# Side-chain swaps in a nanobody against a type III secretion protein

The target was a bacterial type III secretion protein.

Target sequence: MSRALKQIWKVVVKAKERAKERLEDELTQARQHHEGLLTELAEANAQASHAKRQQLAHEEKIANMLADPRGLSPSAYLDYDVYRAPLAQTVEEAKHGVRRASEAADEQQRAVERLKASVRRAEASVDAAREQLKKTIADAQRREQERTDEEAAETAAARMRRGESNA

Starting nanobody, numbered sequentially rather than by an antibody scheme: QVQLVESGGGLVQPGGSLRLSCAASGFTISSDYMTWVRQAPGKGPEWIATIIPSGSLGYADSTKGRFTISRDNAKNTLYLQMTSLKPEDTALYYCARADWDEEDESWIIYRGPGTQVTVSS

Co-folded model of the target and the binder:
């Protein structure tokens, strides 16, 4: 009975340890993916900043043309004015890219936090199973000691009944 | 010397198609903002479409879904594929280059002489 229970808990401990190890591997992979997403976010932010600088420089050029005391060159102004729309569109596209990269990174961070919690729960499960195994081993050792003590007492009593007592 | 030369214009019936070409020399079109612009008689220039170095595309609402901008980097040539043409598409079409100078943080704009597109019955 106790030998079978001890073996059962050894199997349970091993199963829970393997489950924890699988979750730890998943967490490592999730963290690596998150780092990649953070790099993509940094690149998206750099692109958006660059597009905005280009747009603002274009707007400044146009403002300078309009304010020039020597007068406006209509053909030069029109050549630059045409590019206002595509530059504004590029800025908006870059802003959308940042939002998407930020959302992806945030989602992955939440996945990382969920996996961290799962690993902690798996650790607790392993610890609980190990404690049960310790109790089973200790109980088996105590029962074996009790059996040995009982056998010694019975032997002594049998010697007294037969008159084999030292005495 | 930077040069842009458009071709492919002509007379076409409503509903027809044309493909415009812009042959570029003196620079690499994949490095710059490349744009198609049109100008109808008595009107100001109208932005049609832009392709940027990354390959991202932008289109004006007036021609979205009917016109497609593309480039062939090996031939250093920009294209505008026009379909479902309407009389109001009648205009001089030209390509333009916007060159960003990183040192001066400013744009320099170049354009070609254009090619005429006439949509008429």
């Amino acid at each position: 009975m106790s030998r079978a229970l001890k073996q059962i808990w050894k199997v349970v401990v091993k199963a829970k340890e393997r489950a924890k190890e699988r979750l730890e591997d998943e967490l490592t992979q999730a963290r690596q993916h998150h780092e990649g997403l953070l790099t993509e976010l940094a690149e998206a932010n750099a692109q958006a900043s660059h597009a905005k600088r280009q747009q603002l420089a274009h707007e400044e050029k146009i403002a300078n043309m309009l304010a020039d005391p020597r007068g406006l060159s209509p053909s030069a102004y029109l050549d630059y004015d045409v590019y206002r729309a595509p530059l504004a569109q590029t800025v908006e596209e870059a802003k959308h890219g940042v939002r998407r990269a930020s959302e992806a990174a945030d989602e992955q961070q939440r996945a990382v936090e969920r996996l961290k919690a799962s690993v902690r729960r798996a650790e607790a499960s392993v610890d609980a199973a190990r404690e049960q195994l310790k109790k089973t081993i200790a109980d088996a050792q105590r029962r074996e000691q009790e059996r040995t003590d009982e056998e010694a007492a019975e032997t002594a009593a049998a010697r007294m009944r037969r008159g084999e007592s030292n005495a | 010397q930077v040069q842009l030369v458009e071709s492919g214009g002509g007379l076409v019936q409503p509903g027809g198609s044309l493909r415009l070409s812009c042959a570029a020399s003196g620079f690499t079109i994949s490095s710059d903002y490349m744009t198609w612009v049109r100008q109808a008689p008595g009107k100001g220039p109208e932005w049609i479409a832009t392709i940027i170095p990354s390959g991202s595309l932008g289109y004006a609402d007036s021609t979205k879904g009917r016109f497609t901008i593309s480039r062939d980097n090996a031939k250093n040539t920009l294209y505008l594929q026009m379909t479902s043409l309407k009389p109001e598409d009648t205009a001089l079409y030209y390509c333009a280059r916007a060159d960003w100078d990183e040192e001066d943080e400013s744009w320099i704009i170049y354009r070609g002489p254009g090619t005429q597109v006439t949509v008429s019955s």

All structures and changes in binding described here were predicted by computation, and none was measured.

## Trial 1: Ser56→Asp and Ala98→Val

In the starting binder, Ser56 in CDR2 grazed target Glu93, while Ala98 in CDR3 lay against target Tyr83 and hydrogen-bonded to it through the backbone. With Ser56→Asp and Ala98→Val, the design ranked worse, leaving the start as the current lead.

The nanobody was modelled in a different pose, with Asp56 touching target Ala15 and forming a salt bridge to target Arg18, and Val98 meeting target Ile8. The move suggested a poorer fit at the original site, though neither swap could be singled out.

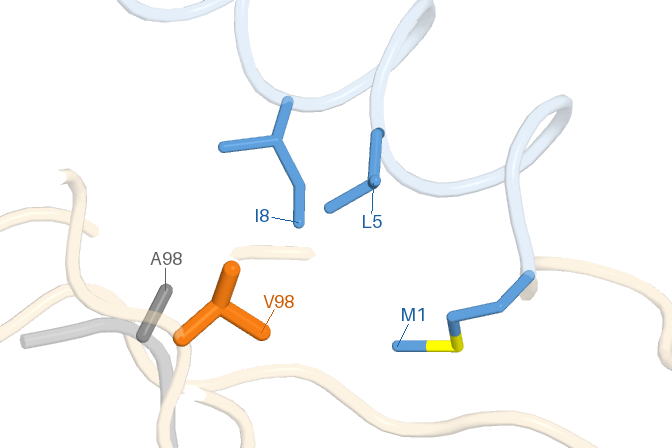
Ala98→Val near target Met1, Leu5 and Ile8, with the old binder laid onto the new pose, the old side chain gray, the new one orange and target residues blue. Each close-up shows one of several predicted models, with close polar atoms joined by dashes; the discussion ignores those that don't recur across predictions.

## Trial 2: Trp107→Thr

Trp107 in CDR3 rested against target Gln54, His58 and Leu87. It also hydrogen-bonded to the Gln54 backbone and, through its own backbone, to target Tyr80. Swapping it for threonine sharply decreased predicted affinity, and the swap was dropped.

No reliable pose emerged. A small threonine probably could not span the helical surface that the broad indole ring had covered.

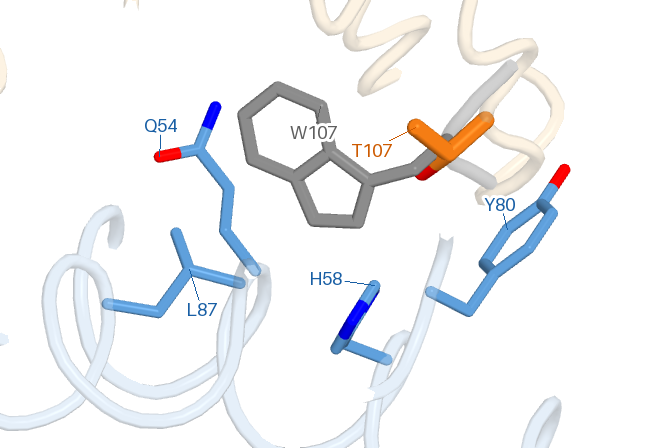
Trp107→Thr, with the variant laid onto the earlier design's pose beside target Gln54, His58, Tyr80 and Leu87.

## Trial 3: Ala98→Tyr

Binder Ala98, whose side chain offered target Tyr83 only a methyl group, was changed to tyrosine. This variant outperformed the start in silico and became the current lead.

Tyr98 stayed against Tyr83 and hydrogen-bonded to the backbone of target Asp79. The ring likely filled space that alanine had left open. Other contacts shifted too: binder Tyr33 traded its contact with target Leu87 for a hydrogen bond to target Gln54, the backbone of binder Tyr59 bonded to target Gln89, and binder Thr35 lost its hydrogen bond to Tyr83.

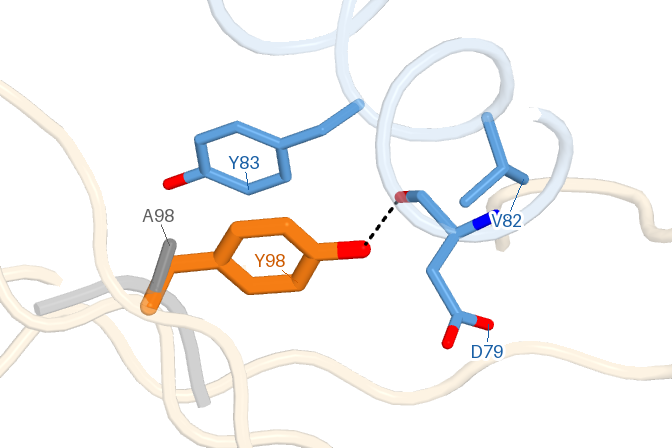
Ala98→Tyr with target Asp79, Val82 and Tyr83.

## Trial 4: Tyr33→Arg

Arginine replaced Tyr33 in CDR1, a hydrogen-bond partner of target Gln54. The ranking was essentially unchanged, so the current lead kept tyrosine.

Arg33 leaned on target Tyr83 and hydrogen-bonded to it and to target Thr90. Meanwhile, hydrogen bonds from binder Glu102 to target His50 and from binder Trp107 to the Gln54 backbone disappeared. Gains and losses may have cancelled.

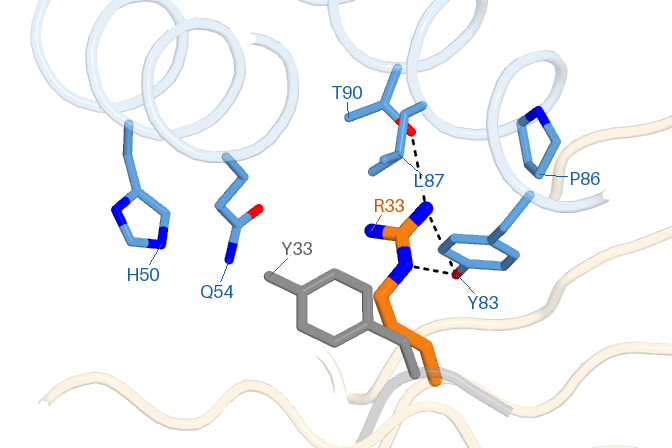
Tyr33→Arg among target Gln54, Tyr83, Pro86, Leu87 and Thr90.

## Trial 5: Tyr98→Leu and Glu102→Thr

Both swaps fell in CDR3, where Tyr98 engaged target Tyr83 and the Asp79 backbone, and Glu102 touched and hydrogen-bonded to target His50. The leucine and threonine variant ranked far worse than the current lead and was set aside.

It could not be placed on the target with confidence. Losing the aromatic ring at position 98 was a plausible cause, but this trial could not separate that from the change at 102.

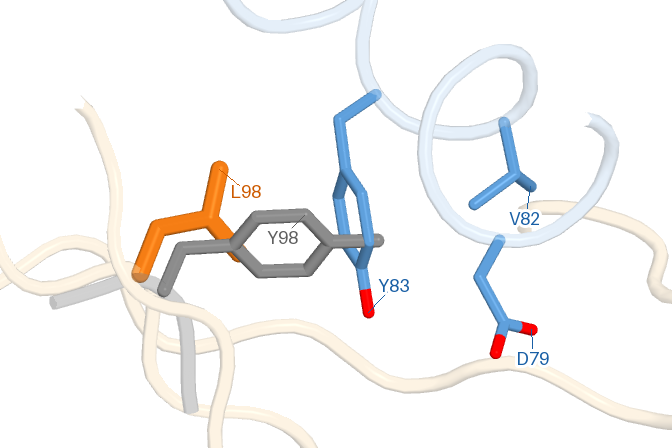
Tyr98→Leu with target Asp79, Val82 and Tyr83.

## Trial 6: Tyr59→Phe

This swap removed the hydroxyl from Tyr59 in CDR2, whose backbone hydrogen-bonded to target Gln89. Predicted affinity stayed about level, and the current lead was retained.

Phe59 made the same bond. Because the contact ran through the main chain, the hydroxyl probably had little to contribute.

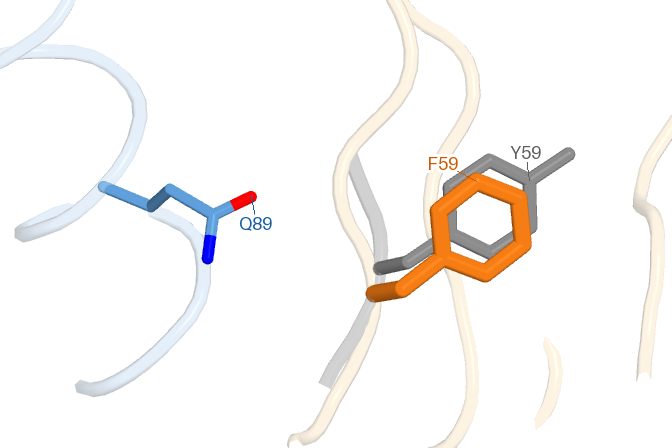
Tyr59→Phe beside target Gln89.

## Trial 7: Tyr33→Trp and Gly58→Tyr

Tyr33 in CDR1 hydrogen-bonded to target Gln54, and Gly58 in CDR2 scarcely reached target Gln89. With tryptophan and tyrosine in their respective places, predicted affinity increased. Both swaps joined Tyr98 in the current lead.

Trp33 covered target Pro86, Leu87 and Thr90. Tyr58 lay along target Gln89, Thr90 and Glu93 and hydrogen-bonded to the glutamate. Covering successive helical turns with large rings apparently outweighed the loss of hydrogen bonds from binder Tyr98 to target Asp79 and from binder Trp107 to target Tyr80. Each swap's share of the gain was unresolved.

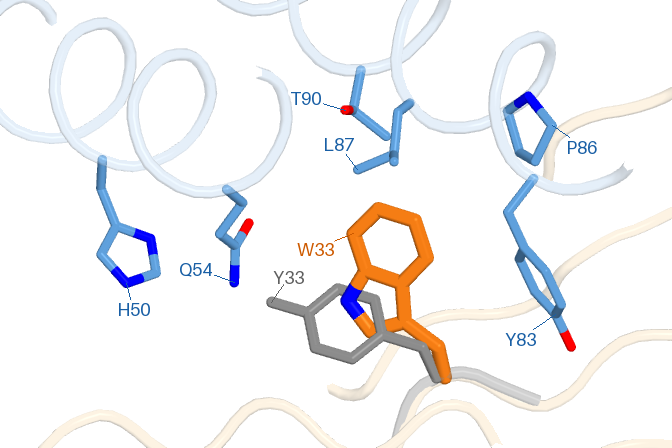
Tyr33→Trp among target Gln54, Tyr83, Pro86, Leu87 and Thr90.

## Trial 8: Ile108→Thr and Ile109→Pro

In CDR3, Ile108 only brushed target Tyr80, whereas Ile109 sat against target Tyr80 and Tyr83. The variant carrying Thr108 and Pro109 ranked better and took over as the current lead.

Thr108 remained at the margin, and Pro109 settled against target Asp79 and Tyr80. Binder Tyr98 gained contact with Tyr80 and binder Trp107 with target Ala57, although framework Arg111 lost its salt bridge to Asp79. Proline may have stiffened the loop in a useful shape, and threonine may have suited a largely exposed position, but the two were tested only together.

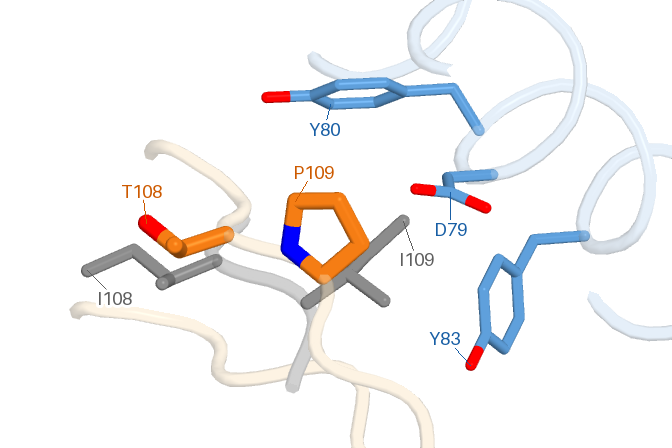
Ile108→Thr and Ile109→Pro with target Asp79, Tyr80 and Tyr83.

## Trial 9: Thr50→Arg and Arg97→Tyr

Thr50 in CDR2 and Arg97 in CDR3 made only glancing contact, with target Pro86 and Tyr83 respectively. Changed to arginine and tyrosine, they gave a design that greatly underperformed the current lead in silico and was discarded.

Arg50 nevertheless touched Pro86 and hydrogen-bonded to its backbone and to target Gln89 and Thr90, while Tyr97 stayed peripheral. Binder Tyr58 lost contact with Thr90, and binder Tyr59 lost its bond to Gln89. Arginine may have displaced its neighbours, or the swap at 97 may have unsettled CDR3.

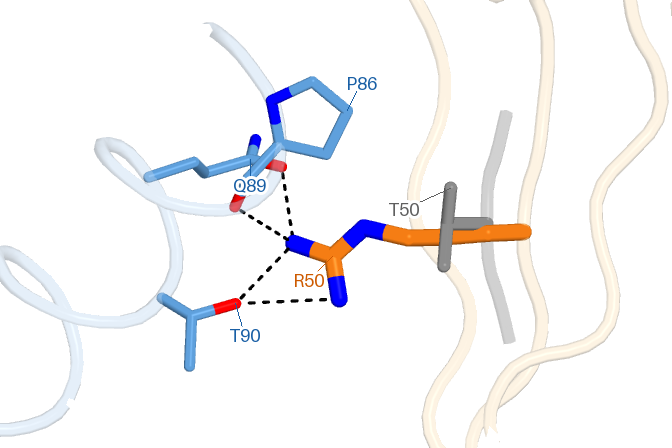
Thr50→Arg with target Pro86, Gln89 and Thr90.

## Trial 10: Tyr98→Trp and Pro109→Gln

In the current lead, Tyr98 hydrogen-bonded to target His58 and nestled against target Tyr80 and Tyr83, while Pro109 met target Asp79 and Tyr80. Introducing tryptophan and glutamine decreased predicted affinity, and neither was kept.

Trp98 touched target His58, Tyr83 and Leu87 but lacked the hydrogen bond, and Gln109 lay against Tyr80 and Tyr83. The missing hydroxyl, the bulkier ring or a looser loop could each have contributed.

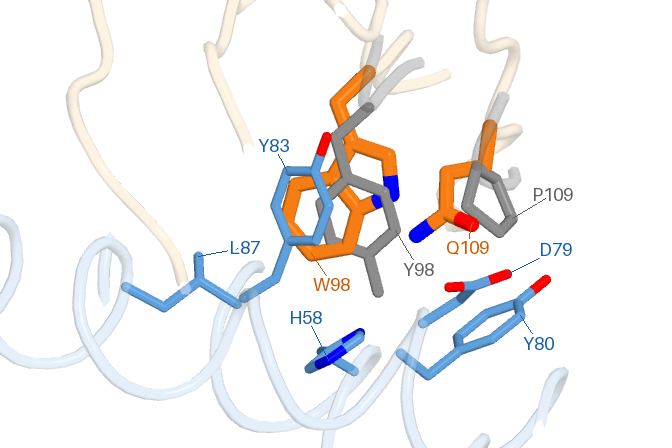
Tyr98→Trp and Pro109→Gln with target His58, Asp79, Tyr80, Tyr83 and Leu87.

## Trial 11: Tyr98→Val

Binder Tyr98, which linked target His58, Tyr80 and Tyr83, was swapped for valine with no accompanying change. The design ranked far worse, so tyrosine stayed.

Val98 reached only Tyr83. Binder Glu105 also lost its salt bridge to target Arg53, and binder Trp107 its contact with target Ala57. A short, branched side chain seemed unable to fill this space or support the surrounding loop.

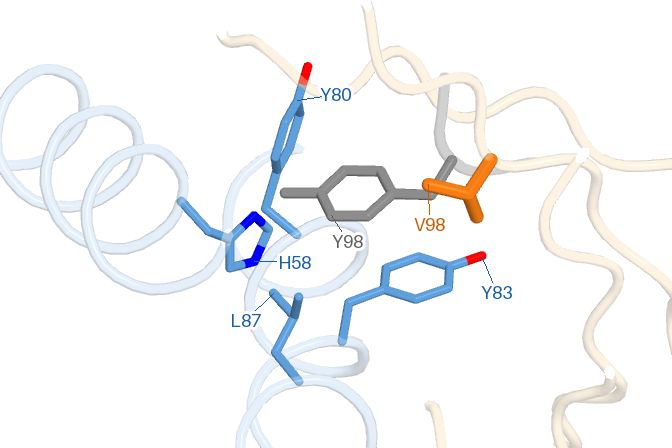
Tyr98→Val with target His58, Tyr80, Tyr83 and Leu87.

## Trial 12: Tyr58→Phe

Phenylalanine replaced Tyr58 in CDR2, which ran along target Gln89, Thr90 and Glu93 and hydrogen-bonded to the last of these. The variant performed about as well as the current lead in silico and was not adopted.

Phe58 covered the same residues without the hydrogen bond, suggesting that the ring mattered more here than its hydroxyl.

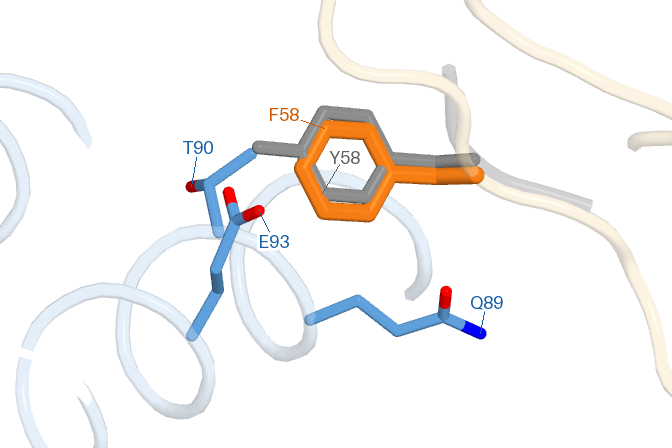
Tyr58→Phe along target Gln89, Thr90 and Glu93.

## Trial 13: Thr50→Val and Arg97→Tyr

Binder Thr50, at the edge of target Pro86, became valine, and binder Arg97, at the edge of target Tyr83, became tyrosine. Predicted affinity decreased steeply, and the current lead stood.

Both new residues remained marginal. Binder Tyr58 lost its hydrogen bond to target Glu93, but that had looked dispensable in trial 12, so the contacts did not explain the drop. Arg97→Tyr, shared with trial 9, was the likelier cause, perhaps by disturbing the base of CDR3, although it was never tested alone.

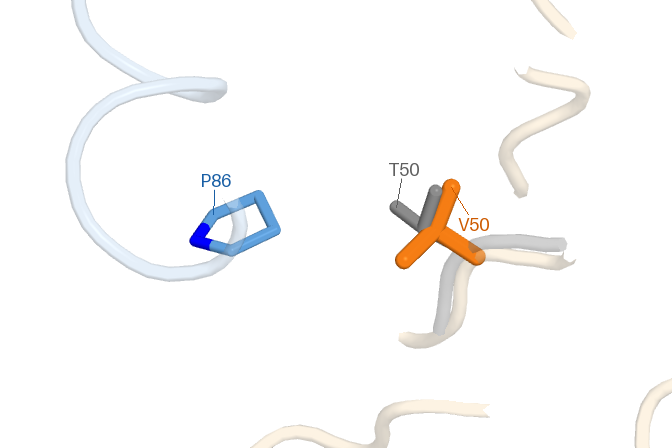
Thr50→Val beside target Pro86.

## Trial 14: Tyr58→Ser and Tyr98→Phe

Binder Tyr58 covered target Gln89, Thr90 and Glu93, and binder Tyr98 engaged target His58, Tyr80 and Tyr83. With serine at 58 and phenylalanine at 98, the nanobody underperformed the current lead in silico and was not carried forward.

Ser58 touched only Gln89. Phe98 met target His58, Tyr83 and Leu87 but made no hydrogen bond to the histidine. The cost could have come from the lost ring at 58, the lost hydroxyl at 98, or both.

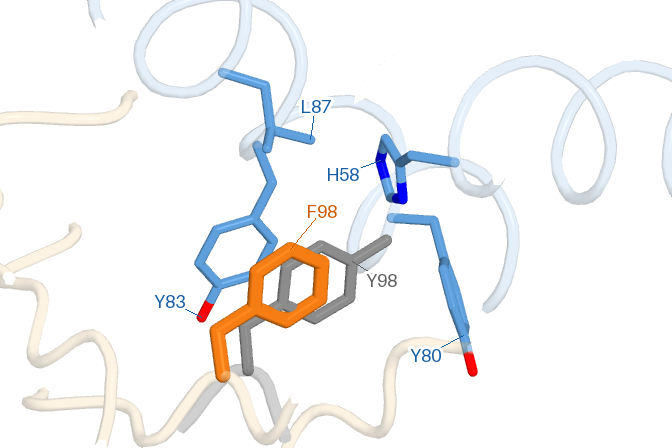
Tyr98→Phe with target His58, Tyr80, Tyr83 and Leu87.

## Trial 15: Tyr98→Val and Trp107→Leu

Two CDR3 rings gave way to aliphatic side chains. Tyr98 had contacted target His58, Tyr80 and Tyr83, while Trp107 had covered target Gln54, Ala57 and His58 and bonded to the Gln54 backbone. The pair ranked worse, leaving the current lead in place.

Val98 retained only Tyr83, and Leu107 just skimmed Tyr80. Binder Trp100 lost contact with target Ala57, and binder Glu102 with target His50, suggesting that the rings helped seat the loop. The contacts did not explain why the penalty was milder than for Tyr98→Val alone.

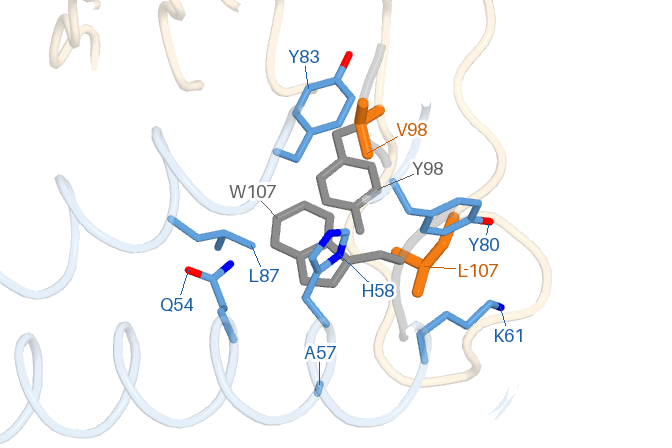
Tyr98→Val and Trp107→Leu with target Gln54, Ala57, His58, Tyr80 and Tyr83.

## Trial 16: Glu102→Ser

Glu102 in CDR3, which touched and hydrogen-bonded to target His50, was shortened to serine. There was little change in predicted affinity, and glutamate was retained.

Ser102 made no lasting contact with the target. The His50 bond was probably worth little, as is common where water competes for polar groups. This also pointed toward Tyr98→Leu as the main liability in trial 5, though threonine and serine need not behave alike.

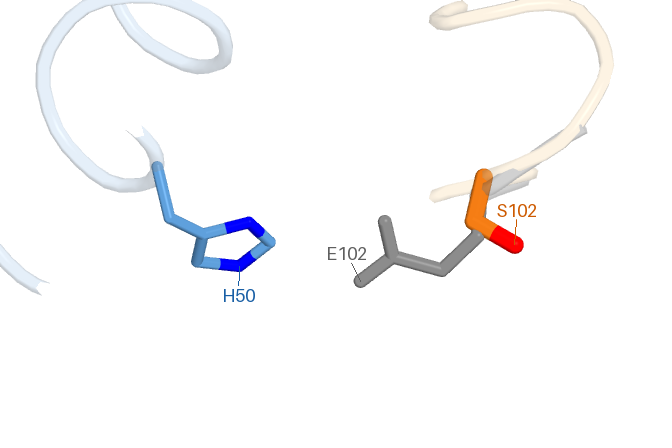
Glu102→Ser beside target His50.

## Trial 17: Trp100→His

Histidine replaced Trp100 in CDR3, which lay against target Gln54 and Ala57. The variant underperformed the current lead by a wide margin in silico and was rejected.

His100 had no stable hold on the target. Binder Arg111 regained its salt bridge to target Asp79, but binder Pro45, Tyr98 and Glu102 lost interactions with target Val82, Tyr80 and His50, respectively. The smaller, more polar ring probably could not anchor this part of the loop.

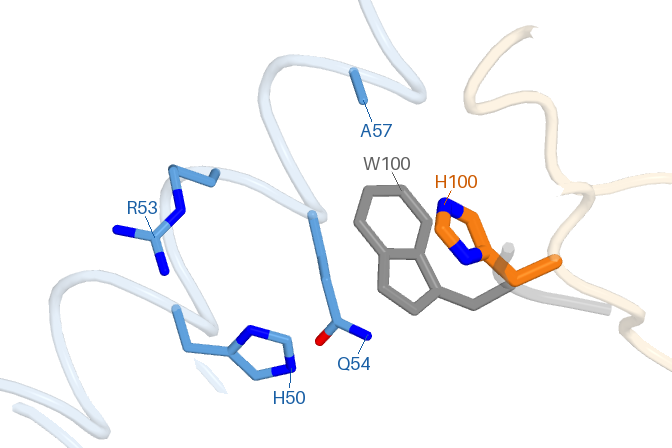
Trp100→His with target His50, Arg53, Gln54 and Ala57.

## The resulting design

The best design overall was the one from trial 8, carrying Tyr33→Trp, Gly58→Tyr, Ala98→Tyr, Ile108→Thr and Ile109→Pro. It ranked far better than the start, and its interface was predicted with confidence.

Final sequence: QVQLVESGGGLVQPGGSLRLSCAASGFTISSDWMTWVRQAPGKGPEWIATIIPSGSLYYADSTKGRFTISRDNAKNTLYLQMTSLKPEDTALYYCARYDWDEEDESWTPYRGPGTQVTVSS

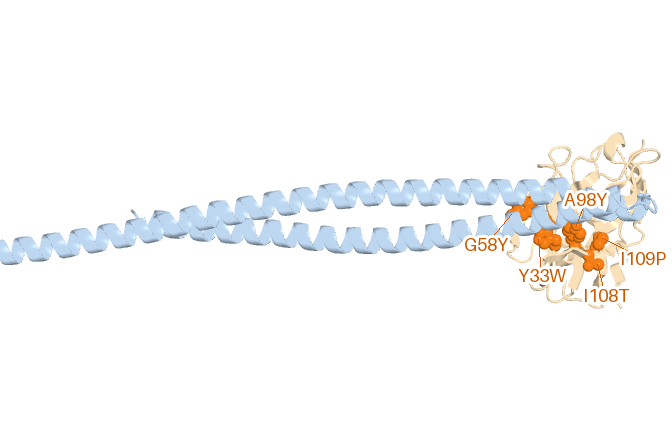
The whole final complex, with the target pale blue, the binder pale orange and side chains that differ from the start as orange spheres.

## What this target wants from a binder

The predictions favored large aromatic side chains laid across the target's helices. At binder position 98, tyrosine did best of the residues tried, with its ring against target Tyr80 and Tyr83 and a hydrogen bond to target His58. Tryptophan was favored at binder positions 100 and 107, over target Gln54 and Ala57.

Along target Pro86 to Glu93, the models preferred binder Trp33 together with a ring at 58, where tyrosine and phenylalanine served about equally. Binder Thr108 and Pro109 were favored as a pair near target Tyr80. Framework Val37, Pro45 and Trp47 added hydrophobic contact around target Val82 and Pro86, but were never varied.

The predictions argued against small or aliphatic residues at binder positions 98 and 107, histidine at 100, and Arg97→Tyr combined with swaps at 50. They were tolerant of losing the hydroxyl at 58 or 59, or the carboxylate at 102. Overall, well-placed rings tracked predicted affinity more closely than added hydrogen bonds or salt bridges did.